# Side-chain swaps in a nanobody against a Corynebacterium sugar phosphate isomerase/epimerase

The target was a sugar phosphate isomerase/epimerase from Corynebacterium.

Target sequence (possibly a single domain): MNIILSGTFTTRQDFFTLLGRAVWGVERSAPTNLDGMVDLIRESGLSSITVTGSWQVDTLDSERIEEVCDDLDVALKLNF

Starting nanobody, numbered sequentially along the chain: QVQLVESGGGSVQAGGSLRLSCVASGDTSSILRMGWFRQAPGKEREGVAALFVKTGSTYYADSVKGRFTVSLDNAKNTVYLQMNSLKPEDTALYYCAAYRVNVVSPDSYGPYDYWGQGTQVTVSA

Predicted complex (target, then binder):
């Protein structure tokens, strides 16, 4: 299952919020930390996430998001 | 397109059970999540239960936890809602919904792209 997130991402919470909206919908609160992102991926069975638009999340948070995806075998494509 | 058809609604006395079915047809290969919503007269539609198709993970509203069970038969593209210990407050029109997500943006609307026609459940005291 691949999802595409479109927008401008300046903080990791921007990413978590749109990811939560895409997967958990409006009836559940979006993730607020990396553990919540892990739960979301495991629950949904996502295999890839593609970000279009602008990825401006800082380097440290970007690396941690990439590490979570690598650990869970999720293909992550960021577009700068 | 995806089409959803609900069945199994009806009238029962409080404490009784009903099983709702929702058959999905059409292009079902990218459905991420299927679920059940309900709407009582004069109230807003509310989520009842949902299931992720790939993993089988489930989610329930607090008001139905322990009484309702959502399940999926992949071979038949059918999601079920087993409703036990029914209460008059469960009286509502029950809708099946399916969510296919390929592109999401801040302007995207709603988690559910496809809705069934609804099936009535009436629970008498």
């Amino acid at each position: 299952m691949n999802i595409i997130l479109s927008g401008t991402f300046t903080t990791r919470q921007d990413f978590f919020t749109l990811l939560g909206r895409a997967v958990w919908g409006v009836e559940r609160s979006a993730p607020t930390n990396l553990d919540g992102m892990v739960d979301l991926i495991r629950e949904s069975g996502l295999s890839s996430i593609t970000v279009t638009g602008s990825w401006q999340v800082d380097t440290l948070d970007s690396e941690r998001i990439e590490e979570v995806c690598d650990d869970l075998d999720v293909a992550l494509k960021l577009n700068f | 397109q995806v089409q959803l058809v609900e069945s199994g609604g009806g009238s029962v006395q409080a404490g009784g059970s009903l099983r709702l079915s929702c058959v999905a047809s059409g292009d079902t290969s990218s459905i991420l999540r299927m679920g059940w919503f309900r709407q009582a007269p004069g109230k807003e539609r509310e989520g009842v239960a949902a299931l992720f198709v790939k993993t089988g993970s489930t989610y329930y509203a607090d008001s139905v936890k322990g009484r309702f069970t959502v399940s999926l038969d992949n071979a038949k593209n059918t999601v079920y809602l087993q409703m036990n210990s029914l209460k008059p407050e469960d009286t509502a029109l029950y809708y099946c919904a399916a969510y296919r997500v390929n592109v999401v943006s801040p302007d995207s609307y709603g988690p559910y792209d496809y809705w069934g026609q609804g099936t009535q459940v009436t629970v008498s005291a």

Every structure and every verdict on binding in this account came from computation, and none from measurement.

## Variant 1: T55M, S105D, S108T

The swaps T55M, S105D and S108T made a far poorer predicted binder. In the starting nanobody, T55 of CDR2 lay against target E43 and hydrogen-bonded to its backbone. In CDR3, S105 rested on target S6 and S108 grazed target R21. Methionine has no hydroxyl to make the T55 bond, a plausible cost, but the variant could not be placed reliably on the target, so its own contacts were unknown.

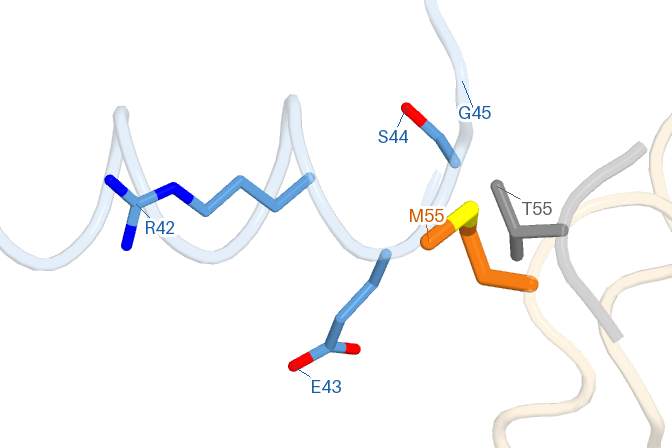
The T55M swap near target R42, E43, S44 and G45, with the old side chain gray, the new one orange and target residues blue. The close-ups each come from a single predicted structure, whose polar contacts are dashed; the text follows the consensus of the predictions, so the two can differ.

## Variant 2: L32P, S57N, S105A

With L32P, S57N and S105A, the predicted effect was strongly negative. Binder L32 in CDR1 had met the nonpolar target residues M1 and V23, and binder S57 had hydrogen-bonded to the backbone of target E43. No dependable arrangement emerged. Proline may have distorted CDR1, although the changes beside target E43 and S6 could also have contributed.

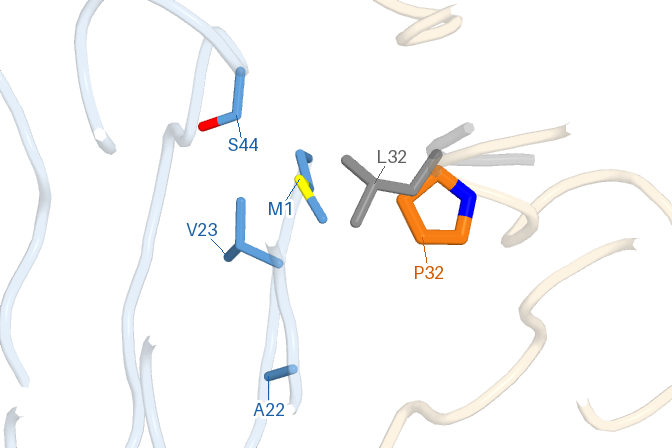
The L32P swap beside target M1, A22, V23 and S44.

## Variant 3: F52L, V104I, S105T

Combining F52L, V104I and S105T gave a poorer predicted binder. Binder F52 had spanned target V23, W24, E43 and S44, while binder V104 paired through its backbone with target strand residues I4 and S6. Leucine may have covered less than the ring did, or the larger residues at 104 and 105 may have crowded the strand. The model was too uncertain to tell.

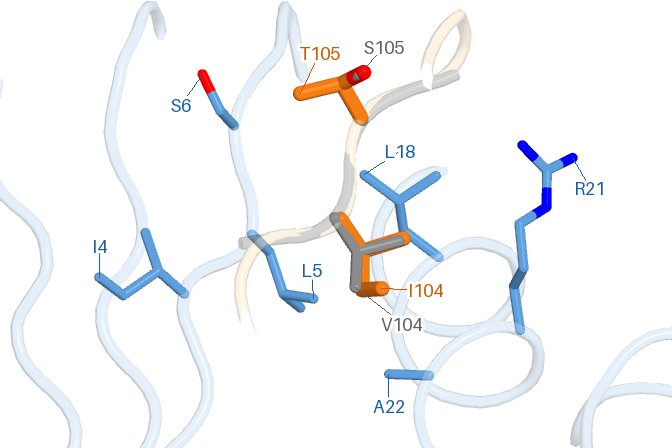
The V104I and S105T swaps with target I4, S6, L18, R21 and A22.

## Variant 4: L32I, S57A, S105G

L32I, S57A and S105G together had a negative predicted effect and left the binding geometry unresolved. Alanine removed the hydroxyl that had bonded to target E43, glycine removed the side chain beside target S6, and isoleucine changed the shape presented to target M1 and V23. Several small losses may have added up.

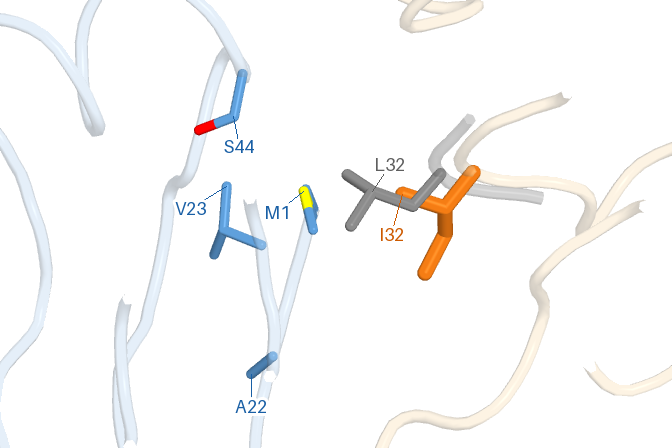
The L32I swap near target M1, A22, V23 and S44.

## Variant 5: F52W, S105G, Y112W

The variant carrying F52W, S105G and Y112W was a much poorer predicted binder, with no trustworthy placement. Tryptophan may have been too large for the site of binder F52, among target V23, W24, E43 and S44. The swaps also removed the hydroxyl of binder Y112, which had hydrogen-bonded to target E27, and may have loosened CDR3 at 105.

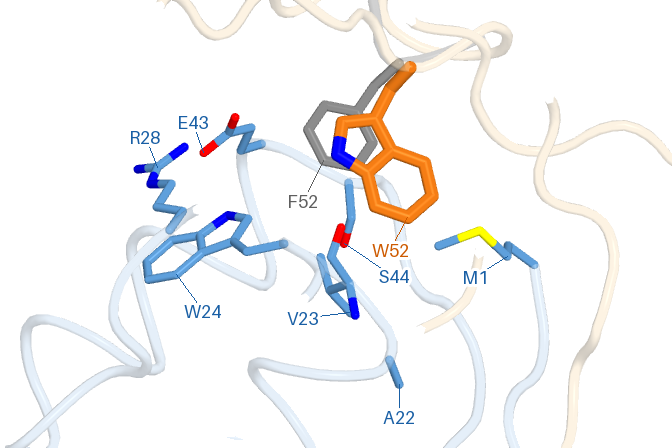
The F52W swap among target V23, W24, E43 and S44.

## Variant 6: Y99F, N102S, V104A

Y99F, N102S and V104A produced a better predicted binder. Binder F99 still leaned on target A22, though without tyrosine's hydrogen bond. Binder S102 kept the backbone pairing with target I4, and binder A104 kept its pairing with target I4 and S6 while giving up valine's contact with target L18 and A22.

Lost contacts did not explain a gain. Main-chain hydrogen bonds need no particular side chain, so one inference is that smaller residues let CDR3 settle more easily along the target strand. All three swaps were carried forward as the new parent sequence.

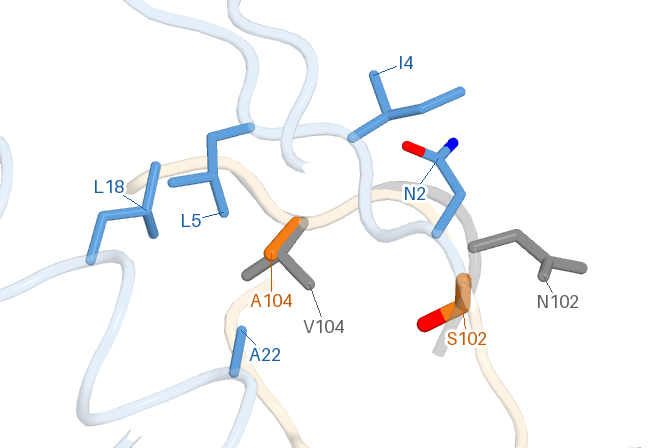
The V104A and N102S swaps alongside target N2, I4, L5, L18 and A22.

## Variant 7: T55K, Y59L, F99I

For T55K, Y59L and F99I, the predicted effect was large and negative. In the parent sequence, T55 bonded to the backbone of target E43, Y59 lay against target R28 and F99 against target A22. Lysine might seem a natural partner for glutamate, but a backbone bond depends on reach and geometry. Two aromatic rings were lost too, and without a credible model of the complex the cause stayed open.

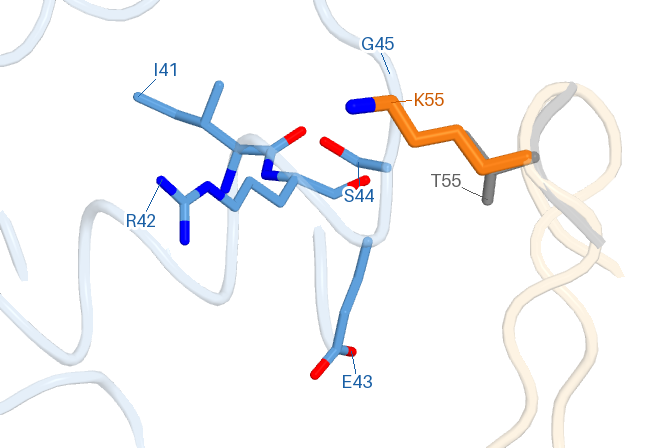
The T55K swap, overlaid on the earlier design's pose, near target R42, E43 and S44.

## Variant 8: F99L, A104V, S108Y

Introducing F99L, A104V and S108Y yielded a poorer predicted binder. Binder L99 only brushed target A22 and V23, V104 regained contact with target L18 and A22, and Y108 scarcely reached target R21. Binder Y109 lost its hydrogen bond and packing with target R21, while new hydrogen bonds linked binder R33 to target W24 and binder P106 to target R21. The added contacts apparently did not offset the losses at 99 and 109.

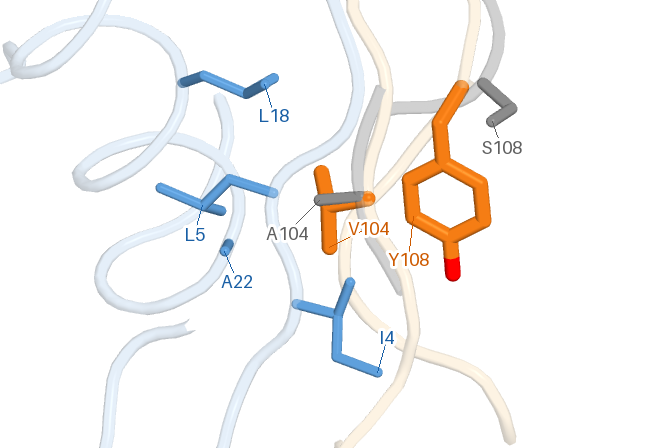
The A104V and S108Y swaps with target I4, L5, L18 and A22.

## Variant 9: L32Y, F52R, Y59F

L32Y, F52R and Y59F left the nanobody a far poorer predicted binder, with an uncertain position on the target. Arginine put a charge where phenylalanine had covered target V23 and W24, a likely penalty even with target E43 nearby. The swaps facing target M1 and R28 could not be judged separately.

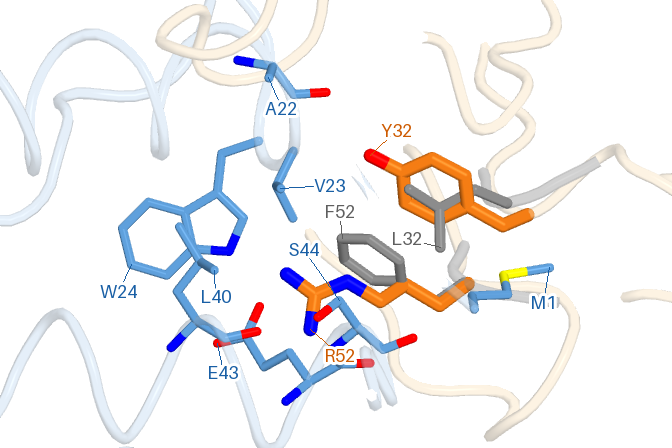
The F52R and L32Y swaps, overlaid on the earlier design's pose, with target M1, V23, W24 and E43.

## Variant 10: T55I, Y109W, P111Q

After T55I, Y109W and P111Q, the predicted effect was sharply negative. Isoleucine kept threonine's branching but lacked the hydroxyl for the backbone of target E43. Binder Y109 had both touched and hydrogen-bonded to target R21, and binder P111 had sat against target G25 and V26. The new contacts could not be established, and any of these sites may have suffered.

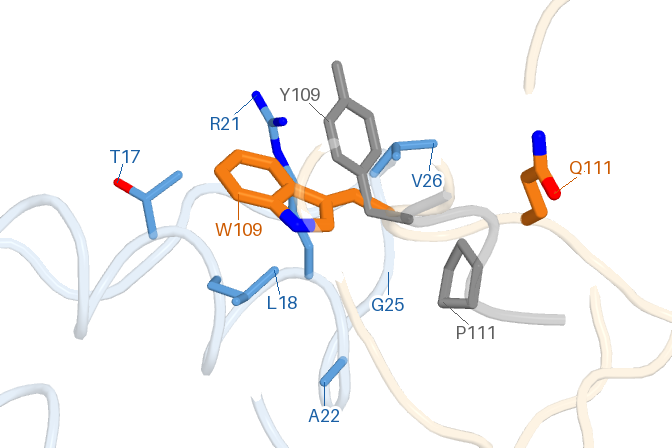
The Y109W and P111Q swaps near target L18, R21, G25 and V26.

## Variant 11: F52W, S57K, V103E

A variant with F52W, S57K and V103E was a much poorer predicted binder and had no well-defined fit. Binder V103 had rested against target I4, a nonpolar neighbour that offers glutamate little. Lysine replaced a small serine beside target E43. Tryptophan at 52 again accompanied a large decline, which suggested a size limit without isolating one.

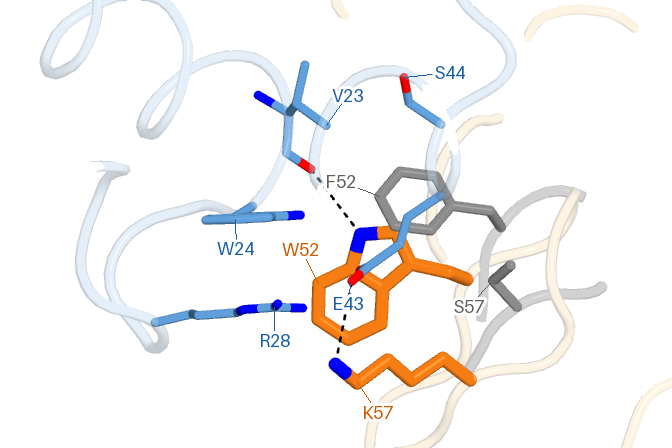
The F52W and S57K swaps beside target V23, W24, R28, E43 and S44.

## Variant 12: L32F, S102R, V103I

L32F, S102R and V103I had an essentially neutral predicted effect. Binder F32 still met target M1, R102 retained the backbone bond to target I4, and I103 lay against that same residue. Elsewhere, binder R33 gained a bond to the backbone of target W24, and binder Y109 reached target V26. The swaps were probably tolerated because each preserved the kind of interaction already there. None was carried forward.

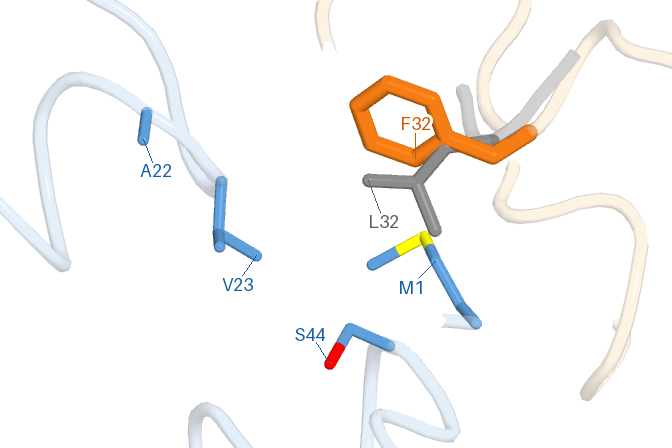
The L32F swap next to target M1, A22, V23 and S44.

## Variant 13: T55G, S102E, Y112K

With T55G, S102E and Y112K, the nanobody became a poorer predicted binder. Glycine removed the side chain that had engaged target E43, and glutamate brought a charge to the pairing with target I4. Lysine at 112 could in principle have attracted target E27, tyrosine's former partner, but the complex was too ill-defined to show such a pair.

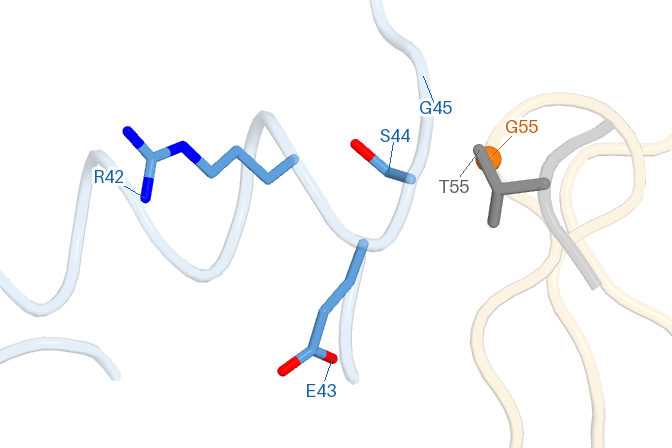
The T55G swap near target R42, E43, S44 and G45.

## Variant 14: Y59W, P106Q, Y112D

Y59W, P106Q and Y112D made a far better predicted binder. Binder P106 had only skimmed target S6, G7 and L18. Its replacement, Q106, formed a main-chain hydrogen bond with target S6, lay against target G7 and bonded to the backbone of target T8. Proline lacks a backbone NH, so replacing it plausibly allowed the strand pairing to extend.

The broader ring of binder W59 covered target E27 as well as R28. Binder D112 made no persistent contact, giving up tyrosine's bond to target E27. Also lost were the packing of binder S105 with target S6 and the bond from binder Y109 to target R21. The gains at 59 and 106 offered the likeliest explanation, though neither was tested alone. All three swaps entered the parent sequence.

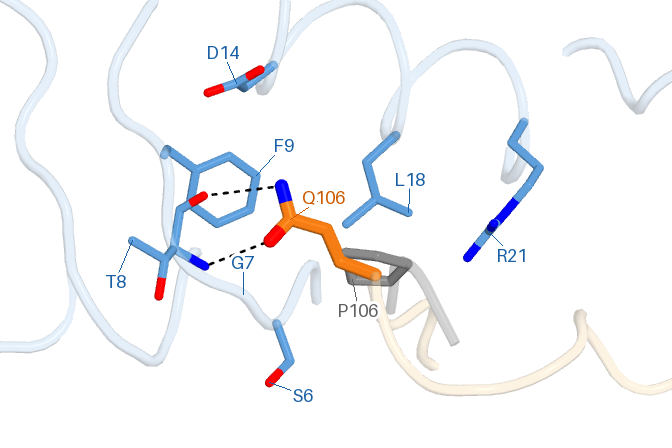
The P106Q swap alongside target S6, G7, T8, L18 and R21.

## Variant 15: L32I, R33D, V101L

The predicted effect of L32I, R33D and V101L was strongly negative. In the parent sequence, R33 formed a salt bridge with target E27 and a hydrogen bond to the backbone of target V23. Aspartate is shorter and oppositely charged, so it probably could supply neither. Binder L32 and V101 had both touched target M1, and no reliable structure showed how their replacements fared.

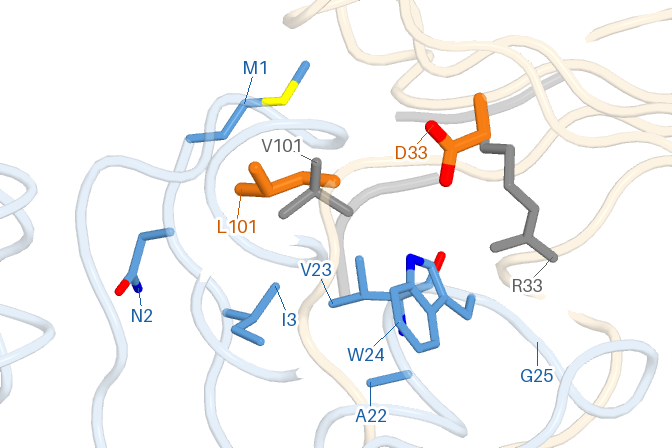
The R33D and V101L swaps, overlaid on the earlier design's pose, with target M1, I3, V23 and W24.

## Variant 16: R33N, W59Y, A104V

R33N, W59Y and A104V resulted in a far poorer predicted binder whose placement was doubtful. Asparagine could not form the salt bridge to target E27, and tyrosine shrank the ring that had covered that residue, so both swaps may have weakened one patch. Restoring valine at 104, near target L18, accompanied a decline as it had in variant 8.

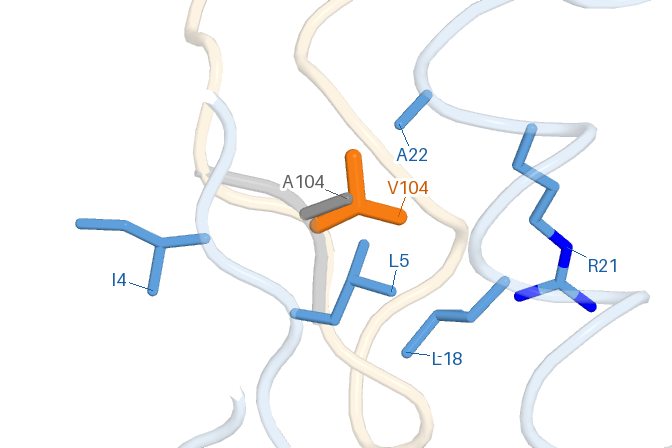
The A104V swap with target I4, L5, L18, R21 and A22.

## Variant 17: L32M, T55V, S108K

Together, L32M, T55V and S108K had a large negative predicted effect. Binder M32 kept leucine's contacts with target M1 and V23, and K108 lost only a glancing touch on target R21. Binder V55 still lay against target E43 but no longer bonded to its backbone. Although binder S57 gained such a bond, binder K54 lost contact with target G45. Because valine is nearly threonine's shape, the missing hydroxyl was the leading suspect.

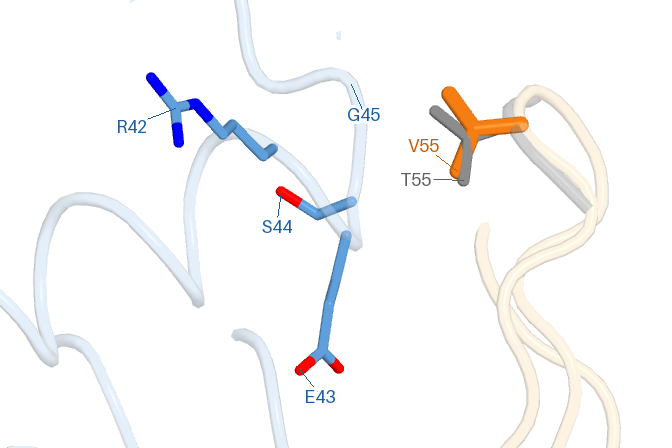
The T55V swap beside target R42, E43, S44 and G45.

## Variant 18: F52V, T55I, S105G

The set F52V, T55I and S105G gave a much poorer predicted binder, with no convincing docked arrangement. Valine was probably too small to span target V23, W24, E43 and S44, and isoleucine again removed the hydroxyl at 55. Binder S105 had bonded to target R21 through its backbone, which glycine could still do, though perhaps from a floppier loop.

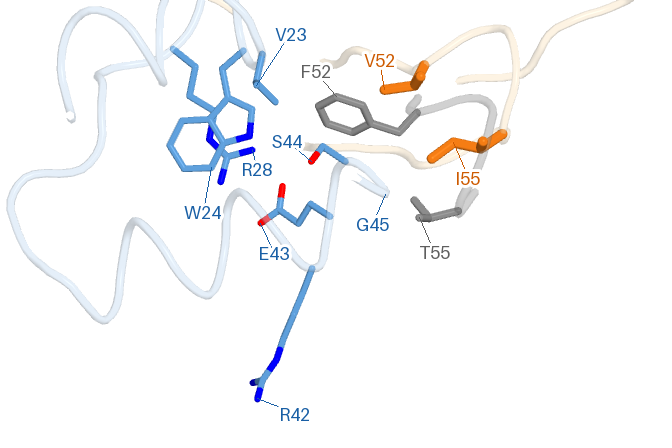
The F52V and T55I swaps among target V23, W24, E43, S44 and G45.

## Variant 19: S57K, W59K, A104F

For S57K, W59K and A104F, the predicted effect was heavily negative. Binder K57 touched target E43 without forming a salt bridge. Binder K59 lost tryptophan's contact with target E27 and placed a positive charge close to target R28, a likely repulsion. Binder F104 kept the strand pairing and reached target L18, R21 and A22, and binder V101 gained contact with target I3, but the extra packing did not rescue the variant.

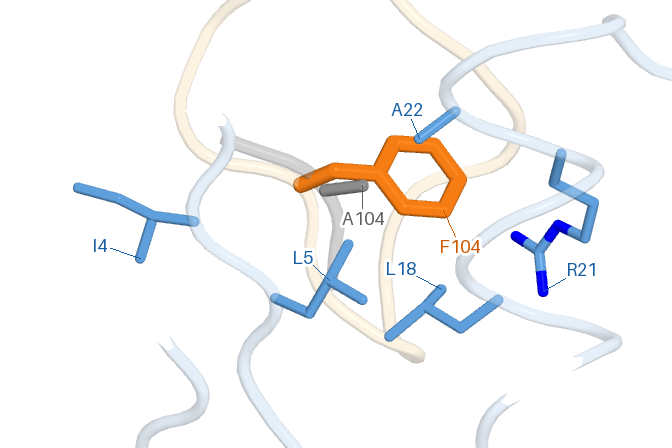
The A104F swap near target I4, L5, L18, R21 and A22.

## The final design

Variant 14 was the best design overall and a far better predicted binder than the start, though its modelled interface carried only moderate confidence. It contained Y59W, Y99F, N102S, V104A, P106Q and Y112D.

Final sequence: QVQLVESGGGSVQAGGSLRLSCVASGDTSSILRMGWFRQAPGKEREGVAALFVKTGSTWYADSVKGRFTVSLDNAKNTVYLQMNSLKPEDTALYYCAAFRVSVASQDSYGPDDYWGQGTQVTVSA

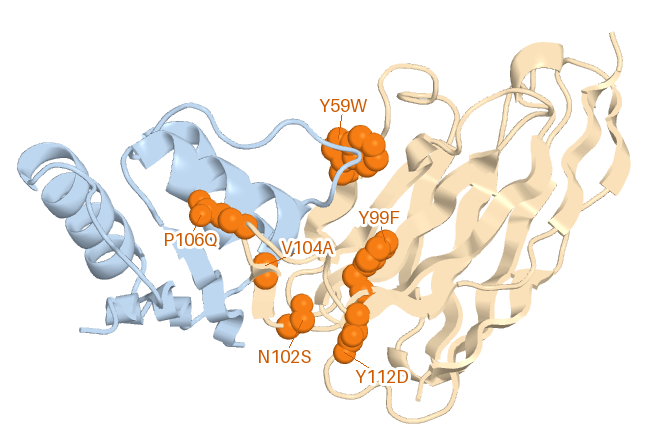
The final complex, with the target pale blue, the binder pale orange and side chains that differ from the start as orange spheres.

## What this target wants from a binder

The swaps always came in groups, so preferences at single positions remain inferences. The predictions favoured a CDR3 paired backbone to backbone with the target strand at I4 and S6. That meant a nonpolar residue at binder 103, a small alanine at 104, and glutamine in place of proline at 106, reaching on to target G7 and T8.

Around the target's helices, the predictions favoured phenylalanine at binder 52 over target V23 and W24, and threonine at binder 55 to bond with the backbone of target E43. Every variant that replaced either was a poorer predicted binder. Target E27 was best served by the positive charge of binder R33 and the broad ring of binder W59, which also covered target R28.

There was some latitude: phenylalanine at binder 32, arginine at 102 and isoleucine at 103 were tolerated together, and the hydrogen bonds of binder Y99 and Y112 could be given up. The changes to avoid, by these predictions, were removing the hydroxyl at 55, resizing or charging 52, neutralising or reversing the charge at 33, and placing a positive charge at 59 beside target R28.